Side-chain substitutions in a minibinder against a Panacea domain protein

The target was an antitoxin SocA-like Panacea domain-containing protein from Bacteria candidate phyla.

Target sequence: MVYFLYRLIYLIIPGFDGSGLVCYNNLNMITKSQKLLYSLIKKGEVIEDKTKLAKLQYFADFIHYAFYNHPISDEGMIYTKQKQGPLSRTLTDDIETLKKEGLIVEQPNYHYKIKENLKVNLSKEEEKTLDFVIDKYGKASYKELVDICHAQTPYLSTGEGQIVEFFTAYNLVDDYPDYATSIKHNS

Starting binder sequence: DEDDDDVKQRFRRYMKLIQRIFNRAKKEEKKGGDGSDDLAAAIAKILKSPRFIKLREKFLKLKEDDDD

Structure prediction before any mutation:
Amino acid sequence: MVYFLYRLIYLIIPGFDGSGLVCYNNLNMITKSQKLLYSLIKKGEVIEDKTKLAKLQYFADFIHYAFYNHPISDEGMIYTKQKQGPLSRTLTDDIETLKKEGLIVEQPNYHYKIKENLKVNLSKEEEKTLDFVIDKYGKASYKELVDICHAQTPYLSTGEGQIVEFFTAYNLVDDYPDYATSIKHNS
Amino acid sequence: DEDDDDVKQRFRRYMKLIQRIFNRAKKEEKKGGDGSDDLAAAIAKILKSPRFIKLREKFLKLKEDDDD
Repeated sequence: MVYFLYRLIYLIIPGFDGSGLVCYNNLNMITKSQKLLYSLIKKGEVIEDKTKLAKLQYFADFIHYAFYNHPISDEGMIYTKQKQGPLSRTLTDDIETLKKEGLIVEQPNYHYKIKENLKVNLSKEEEKTLDFVIDKYGKASYKELVDICHAQTPYLSTGEGQIVEFFTAYNLVDDYPDYATSIKHNS
Repeated sequence: DEDDDDVKQRFRRYMKLIQRIFNRAKKEEKKGGDGSDDLAAAIAKILKSPRFIKLREKFLKLKEDDDD
């Protein structure tokens, strides 16, 4: 009886491994920018609004680019210069996709929480960048983060409403000597 | 040889960034705003960076060897 029920559960629920965690292929179908946003919400615990999430996304992508020559998001990711700093062109659509896939839930006042606790498939380097960004900025106010990005070369070197090119982050390594130190020391 | 190509590539990335900031500063000066001061400060910060100074020294040595 129990063996037959066990086999039936495995046939009916793809991704069941007996640990109580169900893994669906839908997480494998989401984009890198969506994986990034999901991971920020999961690691951040207290992300008070969409604008703070947008700034954390900016820091993650551009800091990662400065140190590793590519963003965490897909290579075709586009940020534009907005009044509040660089903004992902797809942020709203990415949030809506994560909600539709049952990965996050939006609470009143744009608070985001993880609905299902799933492991995201990101590289070790990408995880280190996310941990660094959350550790450094996760408790900062939205206003503090906007002020920081306004003083950085991606924002400064870009015209209003224009594309914020990733190459403009090249000198950000000098803004983050603490991250540079942490990646040279293997823990 | 790989180290020489890496030095040249990294230096060109800095020059591309400096050119981008300079072009932006020219646009801001035409508008008469204060934005050109922040952009000049950004260039100065890059030029004073120990990483850039060291890279520039390496690049200039390679250029002298190539010109001979």

All structures and binding effects described here, however plausible, were computed rather than measured.

The first variant of the starting binder, the initial reference, was Y14F/R20K/I46L. Binder Y14 lay against target Y170 and I46 against target N171, while R20 touched target F167 and T168 and hydrogen-bonded to the S157 backbone. The variant showed a large predicted loss in affinity. No reliable complex emerged, so the damage could not be traced to one substitution.

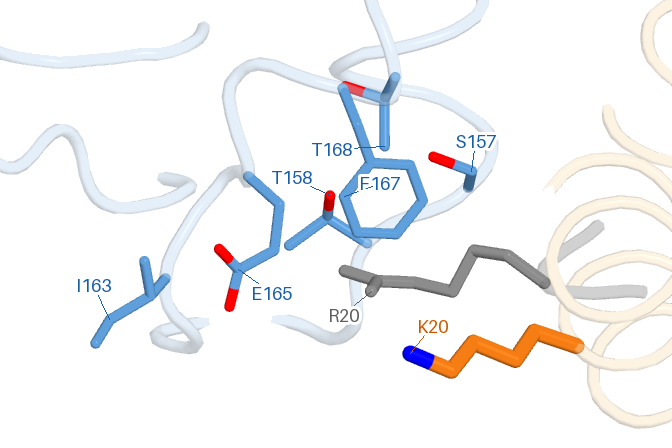
R20K near target S157, F167 and T168, with the old side chain gray, the new one orange and target residues blue. Dashes in these pictures mark polar contacts in a single prediction; the text counts only contacts that most of the models share.

In I21L/R24K/F59Y, helix 1 residues I21 and R24 had touched target T153 and S157/T158, respectively; F59 had no steady partner. Introducing these substitutions sharply lowered predicted binding. The binder could not be placed with confidence, although each change was chemically conservative.

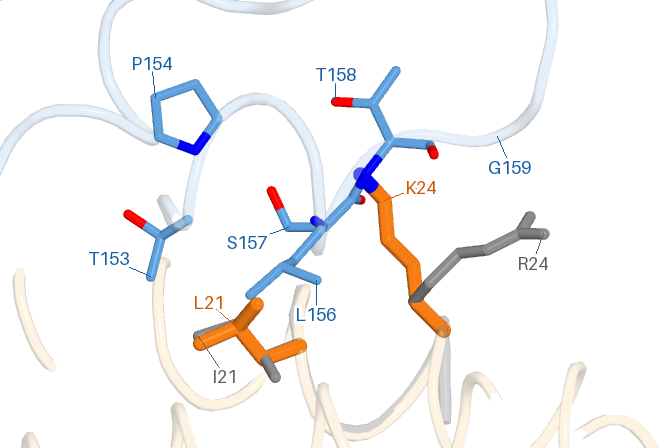
R24K and I21L near target T153, S157 and T158, overlaid on the reference pose.

I46V shortened the helix 2 side chain resting on target N171. The variant's predicted affinity decreased, and its placement was uncertain. Valine, one carbon smaller, may have fallen short of N171.

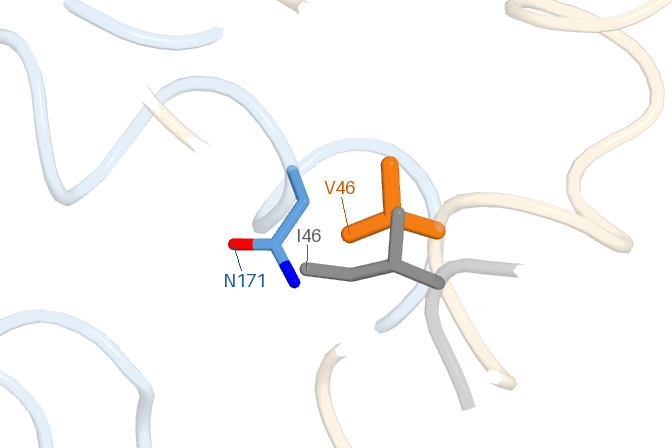
I46V beside target N171.

R20Y/A42L/F59Y replaced the arginine at target S157, F167 and T168, a helix 2 alanine that grazed target T153 and L156, and the noncontacting F59. The binder showed a predicted gain in affinity and became the reference. Y20 lay against the same three residues, binder R24 took over the hydrogen bond to the S157 backbone, and L42 covered T153, L156 and S157. Y59 made no steady contact, and binder K45 lost its salt bridge to target D175. Greater nonpolar burial at 20 and 42 probably helped, though their contributions were not separated.

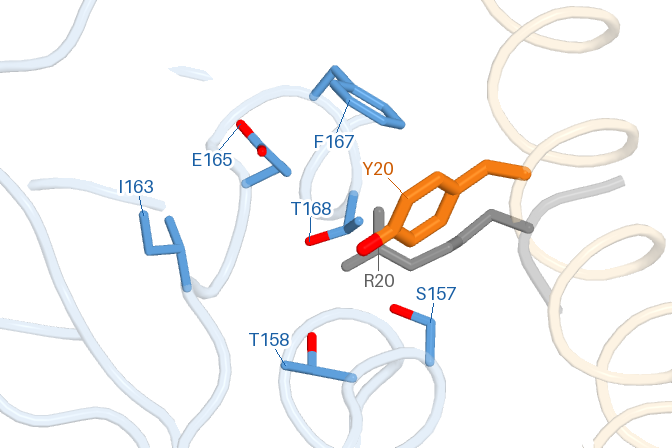
R20Y near target S157, F167 and T168.

R13L/L17I/Y20F altered three helix 1 residues. R13 hydrogen-bonded to target N69 and touched Y170, L17 met target T153, T168 and N171, and Y20 met target S157, F167 and T168. Introducing them greatly lowered predicted binding and left no dependable pose. Lost polar groups or the different branching of isoleucine could have been responsible.

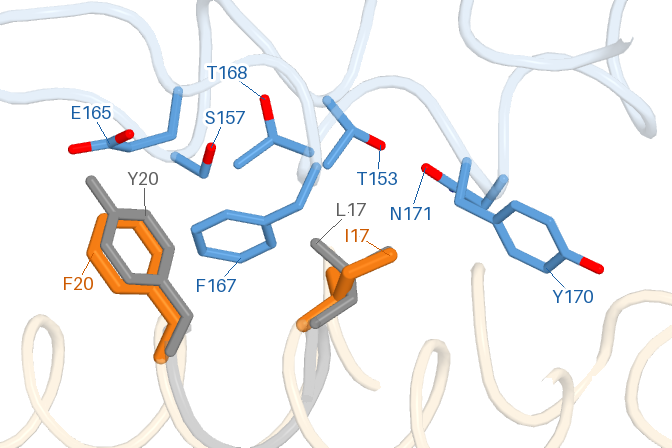
L17I and Y20F near target T153, F167, T168 and N171.

L42Q replaced only the leucine covering target T153, L156 and S157. Predicted affinity decreased steeply, and no convincing complex formed. Glutamine is similar in size but costly to strip of water, which suggested that this patch preferred hydrocarbon.

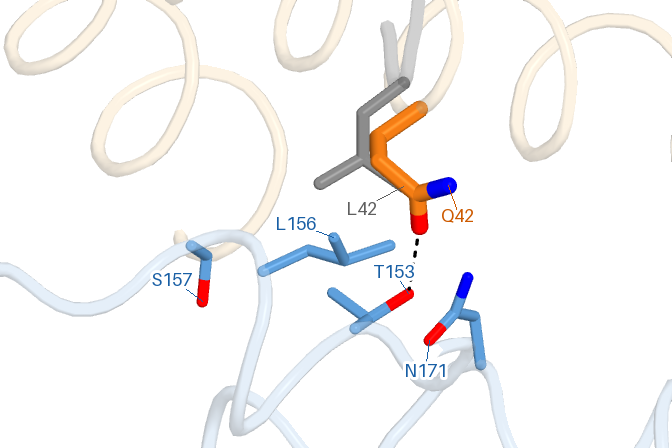
L42Q near target T153, L156 and S157.

L17Y/R24W/K45E changed the leucine at target T153, T168 and N171, the arginine bonded to the target S157 backbone, and a lysine grazing target A151. The binder showed a large predicted loss in affinity, with no reliable pose. Crowding by the two rings was one possible cause.

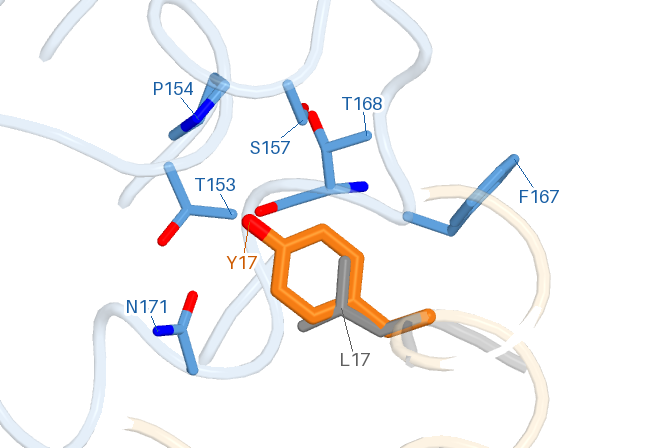
L17Y near target T153, T168 and N171, overlaid on the reference pose.

R13N/Y20K/R24L removed both arginines that hydrogen-bonded to the target, at N69 and S157, and the ring lying on target F167 and T168. Introducing it lowered predicted binding. N13 shifted to target F167 and Y170, hydrogen-bonding to the latter; K20 bonded to the S157 backbone, and L24 touched S157. Binder L17 lost target N171 and L42 lost S157, so the replacement bonds apparently did not offset poorer packing.

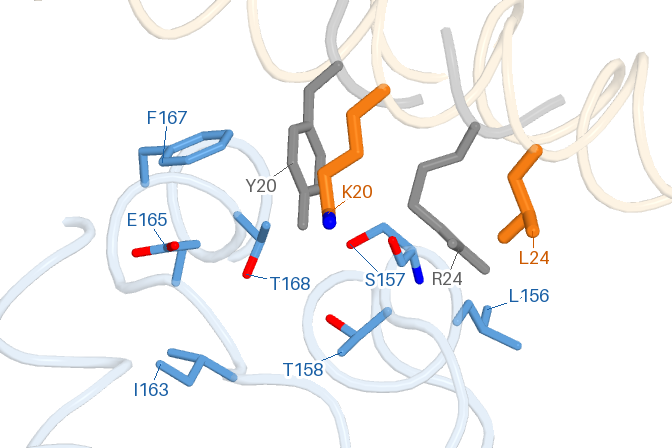
Y20K and R24L near target S157, F167 and T168.

R13F changed only the arginine spanning target N69 and Y170. The variant's predicted affinity decreased. F13 kept Y170 but lost N69, suggesting that a ring could not replace arginine's reach and polar tip.

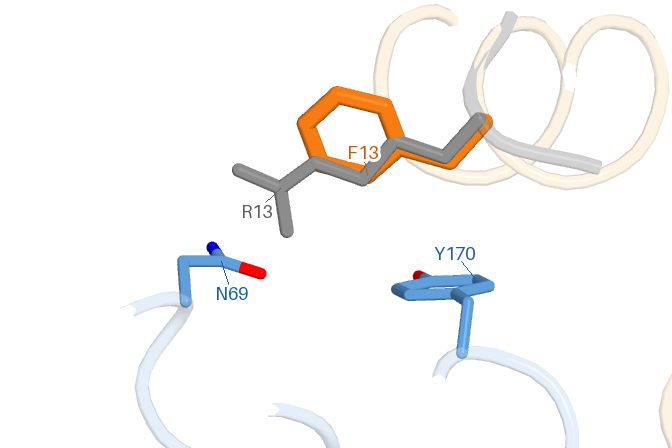
R13F beside target N69 and Y170.

R10W/L42Y/K45W placed aromatics at the noncontacting R10, at L42 on target T153, L156 and S157, and at K45 near target A151. The binder showed a predicted loss in affinity. Both tryptophans only brushed the target. Y42 hydrogen-bonded to T153 and kept L156 but lost S157, while binder I46 lost target N171. The added bulk may have displaced helix 2.

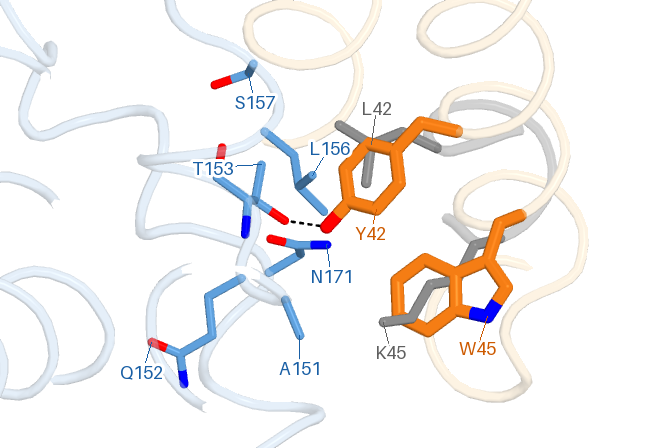
L42Y and K45W near target A151, T153, L156 and N171.

R10Y replaced that same noncontacting helix 1 arginine alone. Introducing it raised predicted binding, and the variant became the reference. Y10 found no steady partner either, and a salt bridge from binder R51 to target D174 disappeared, so the contacts did not explain the gain.

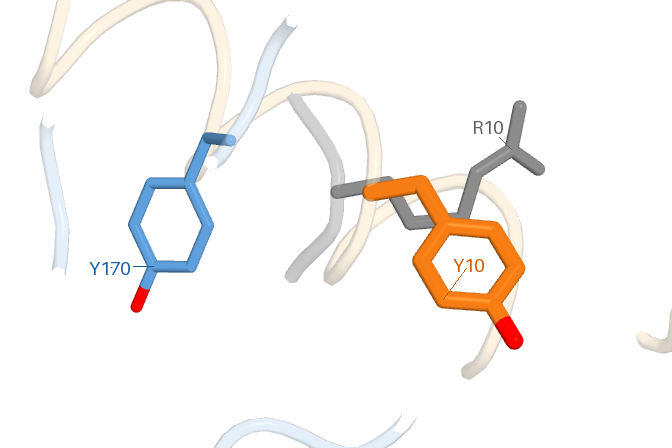
R10Y near target Y170.

In K16E/L17Y/Y20M, K16 had touched target F167, L17 target T153, T168 and N171, and Y20 by now target E165, F167 and T168. Predicted affinity decreased sharply, and the binder could not be reliably positioned. This second setback involving L17Y hinted at limited room there, although other substitutions accompanied it both times.

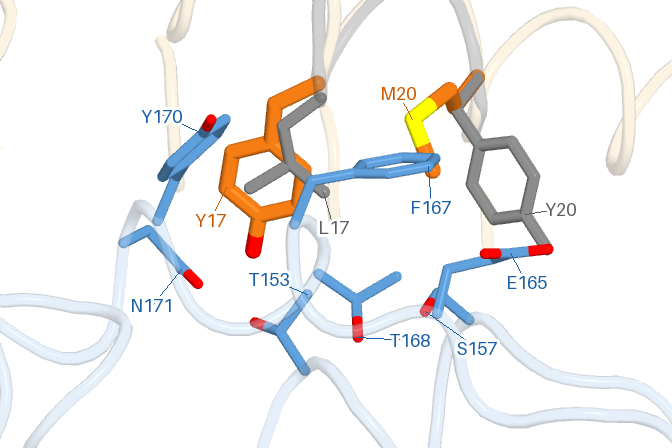
L17Y and Y20M near target T153, F167 and T168, overlaid on the reference pose.

D6E/K27I/A40R changed three residues in helices 1 and 2 that lacked steady target contacts. The binder showed a predicted gain in affinity and became the reference. The new side chains also stayed clear of the target, leaving the gain unexplained by contacts.

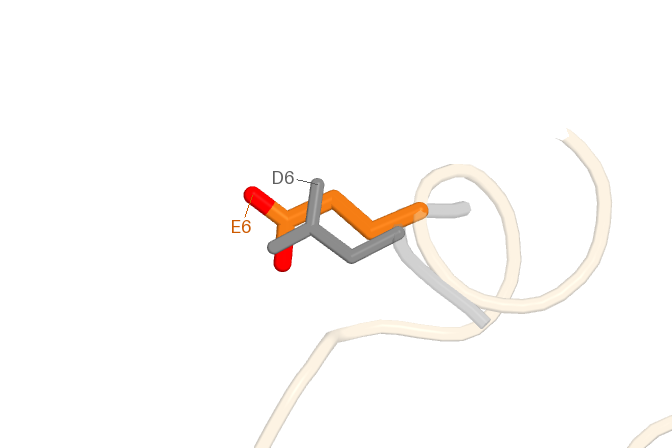
D6E, with no target residue close enough to be drawn.

Y10F/L39F/L42A altered the noncontacting Y10, L39 on target S157, and L42 on target T153, L156 and S157. Introducing it greatly lowered predicted binding. F10 reached target Y170 and F39 kept S157, but A42 retained only L156, and binder R24 lost its hydrogen bond to S157. Reduced coverage at 42 was a likely contributor, though not an isolated one.

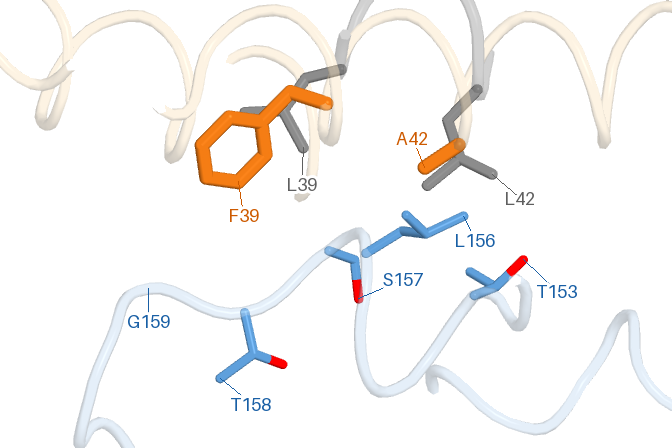
L42A and L39F near target T153, L156 and S157.

K16M/I21R/R51A replaced the residues lying on target F167, S157 and V173, respectively. The variant's predicted affinity decreased greatly, and no trustworthy pose remained. Burying a charge at 21, or losing the helix 3 contact at 51, might have contributed.

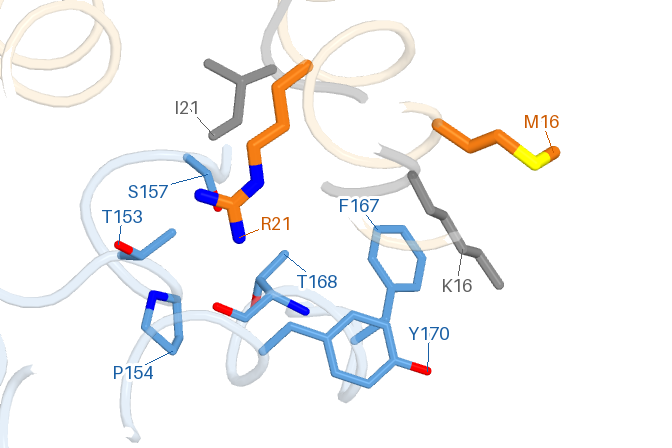
K16M and I21R near target S157 and F167, overlaid on the reference pose.

D1S changed the binder's N-terminal residue, which had no steady target contact. Predicted affinity was roughly on a par with the reference, which was retained. S1 also made no steady contact, consistent with a terminus of little importance to the interface.

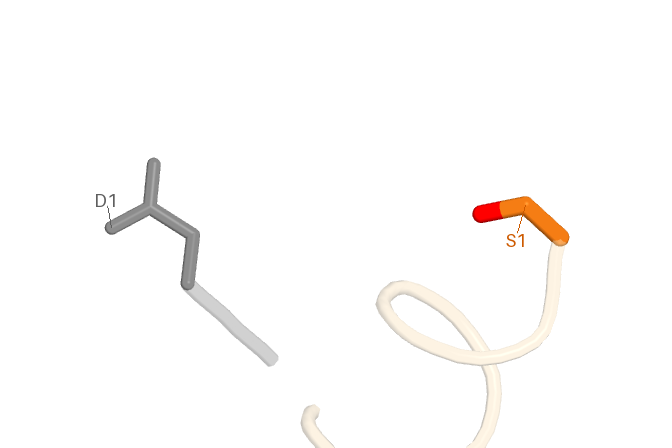
D1S, with the reference binder overlaid on the new pose and no target residue close enough to be drawn.

Y20H/I21L/S49K changed the tyrosine on target E165, F167 and T168, the isoleucine on target S157, and a loop serine hydrogen-bonded to target D174. Introducing it lowered predicted binding. H20 bonded to the S157 backbone but packed only against F167. L21 kept S157, binder L42 lost it, and K49 touched D174 without a hydrogen bond. Reduced packing and the lost serine bond plausibly outweighed the new bond.

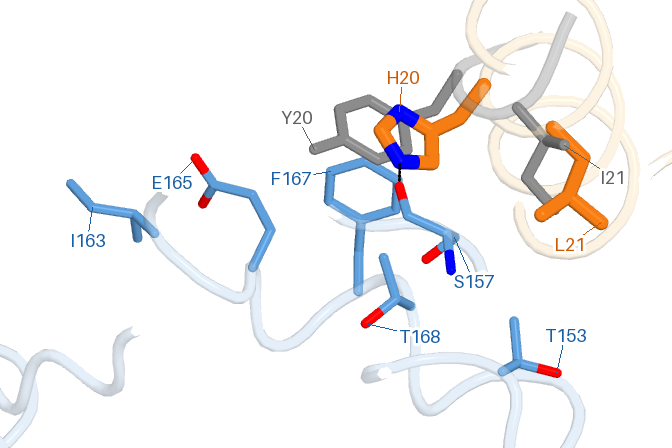
Y20H and I21L near target S157, E165, F167 and T168.

L17D/L42T/K45V replaced the leucines on target T153/T168/N171 and T153/L156/S157, along with the lysine grazing target A151. Predicted affinity decreased steeply, without a credible complex. Shorter, polar side chains probably suited these packing sites poorly, especially the charged aspartate.

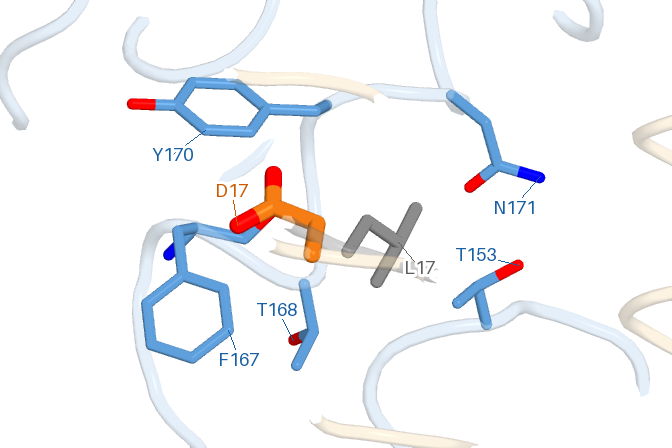
L17D near target T153, T168 and N171, overlaid on the reference pose.

The best design overall carried D6E/R10Y/R20Y/K27I/A40R/A42L/F59Y. It had a confidently modelled interface and was predicted to bind far better than the starting binder.

Final binder sequence: DEDDDEVKQYFRRYMKLIQYIFNRAKIEEKKGGDGSDDLRALIAKILKSPRFIKLREKYLKLKEDDDD

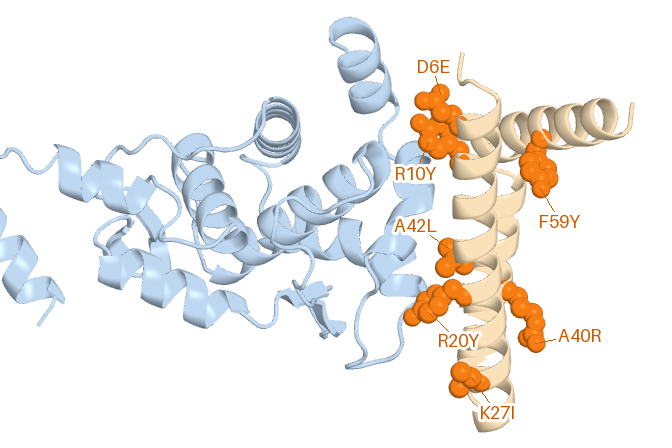
The final complex, with the target pale blue, the binder pale orange and the substituted side chains as orange spheres.

The predictions favored a medium-sized nonpolar core: binder L42 on target T153, L156 and S157, I46 on N171, L17 between T153, T168 and N171, and I21 and L39 on S157. Beside it, they favored tyrosine at binder position 20, across target E165, F167 and T168, and arginine at 13, spanning N69 and Y170. The best design also had hydrogen bonds from binder R24 to the target S157 backbone and from Y14 and S49 to target D174, while K16 and R51 lay on target F167 and V173. Tyrosine at 10 was favored for reasons the contacts did not reveal.

Single substitutions argued most directly against a polar amide at 42, a shorter side chain at 46 and phenylalanine at 13. Combined substitutions suggested, less firmly, avoiding charges or bulky rings at 17 and 42 or a charge at 21, and not trading broad packing for an extra hydrogen bond.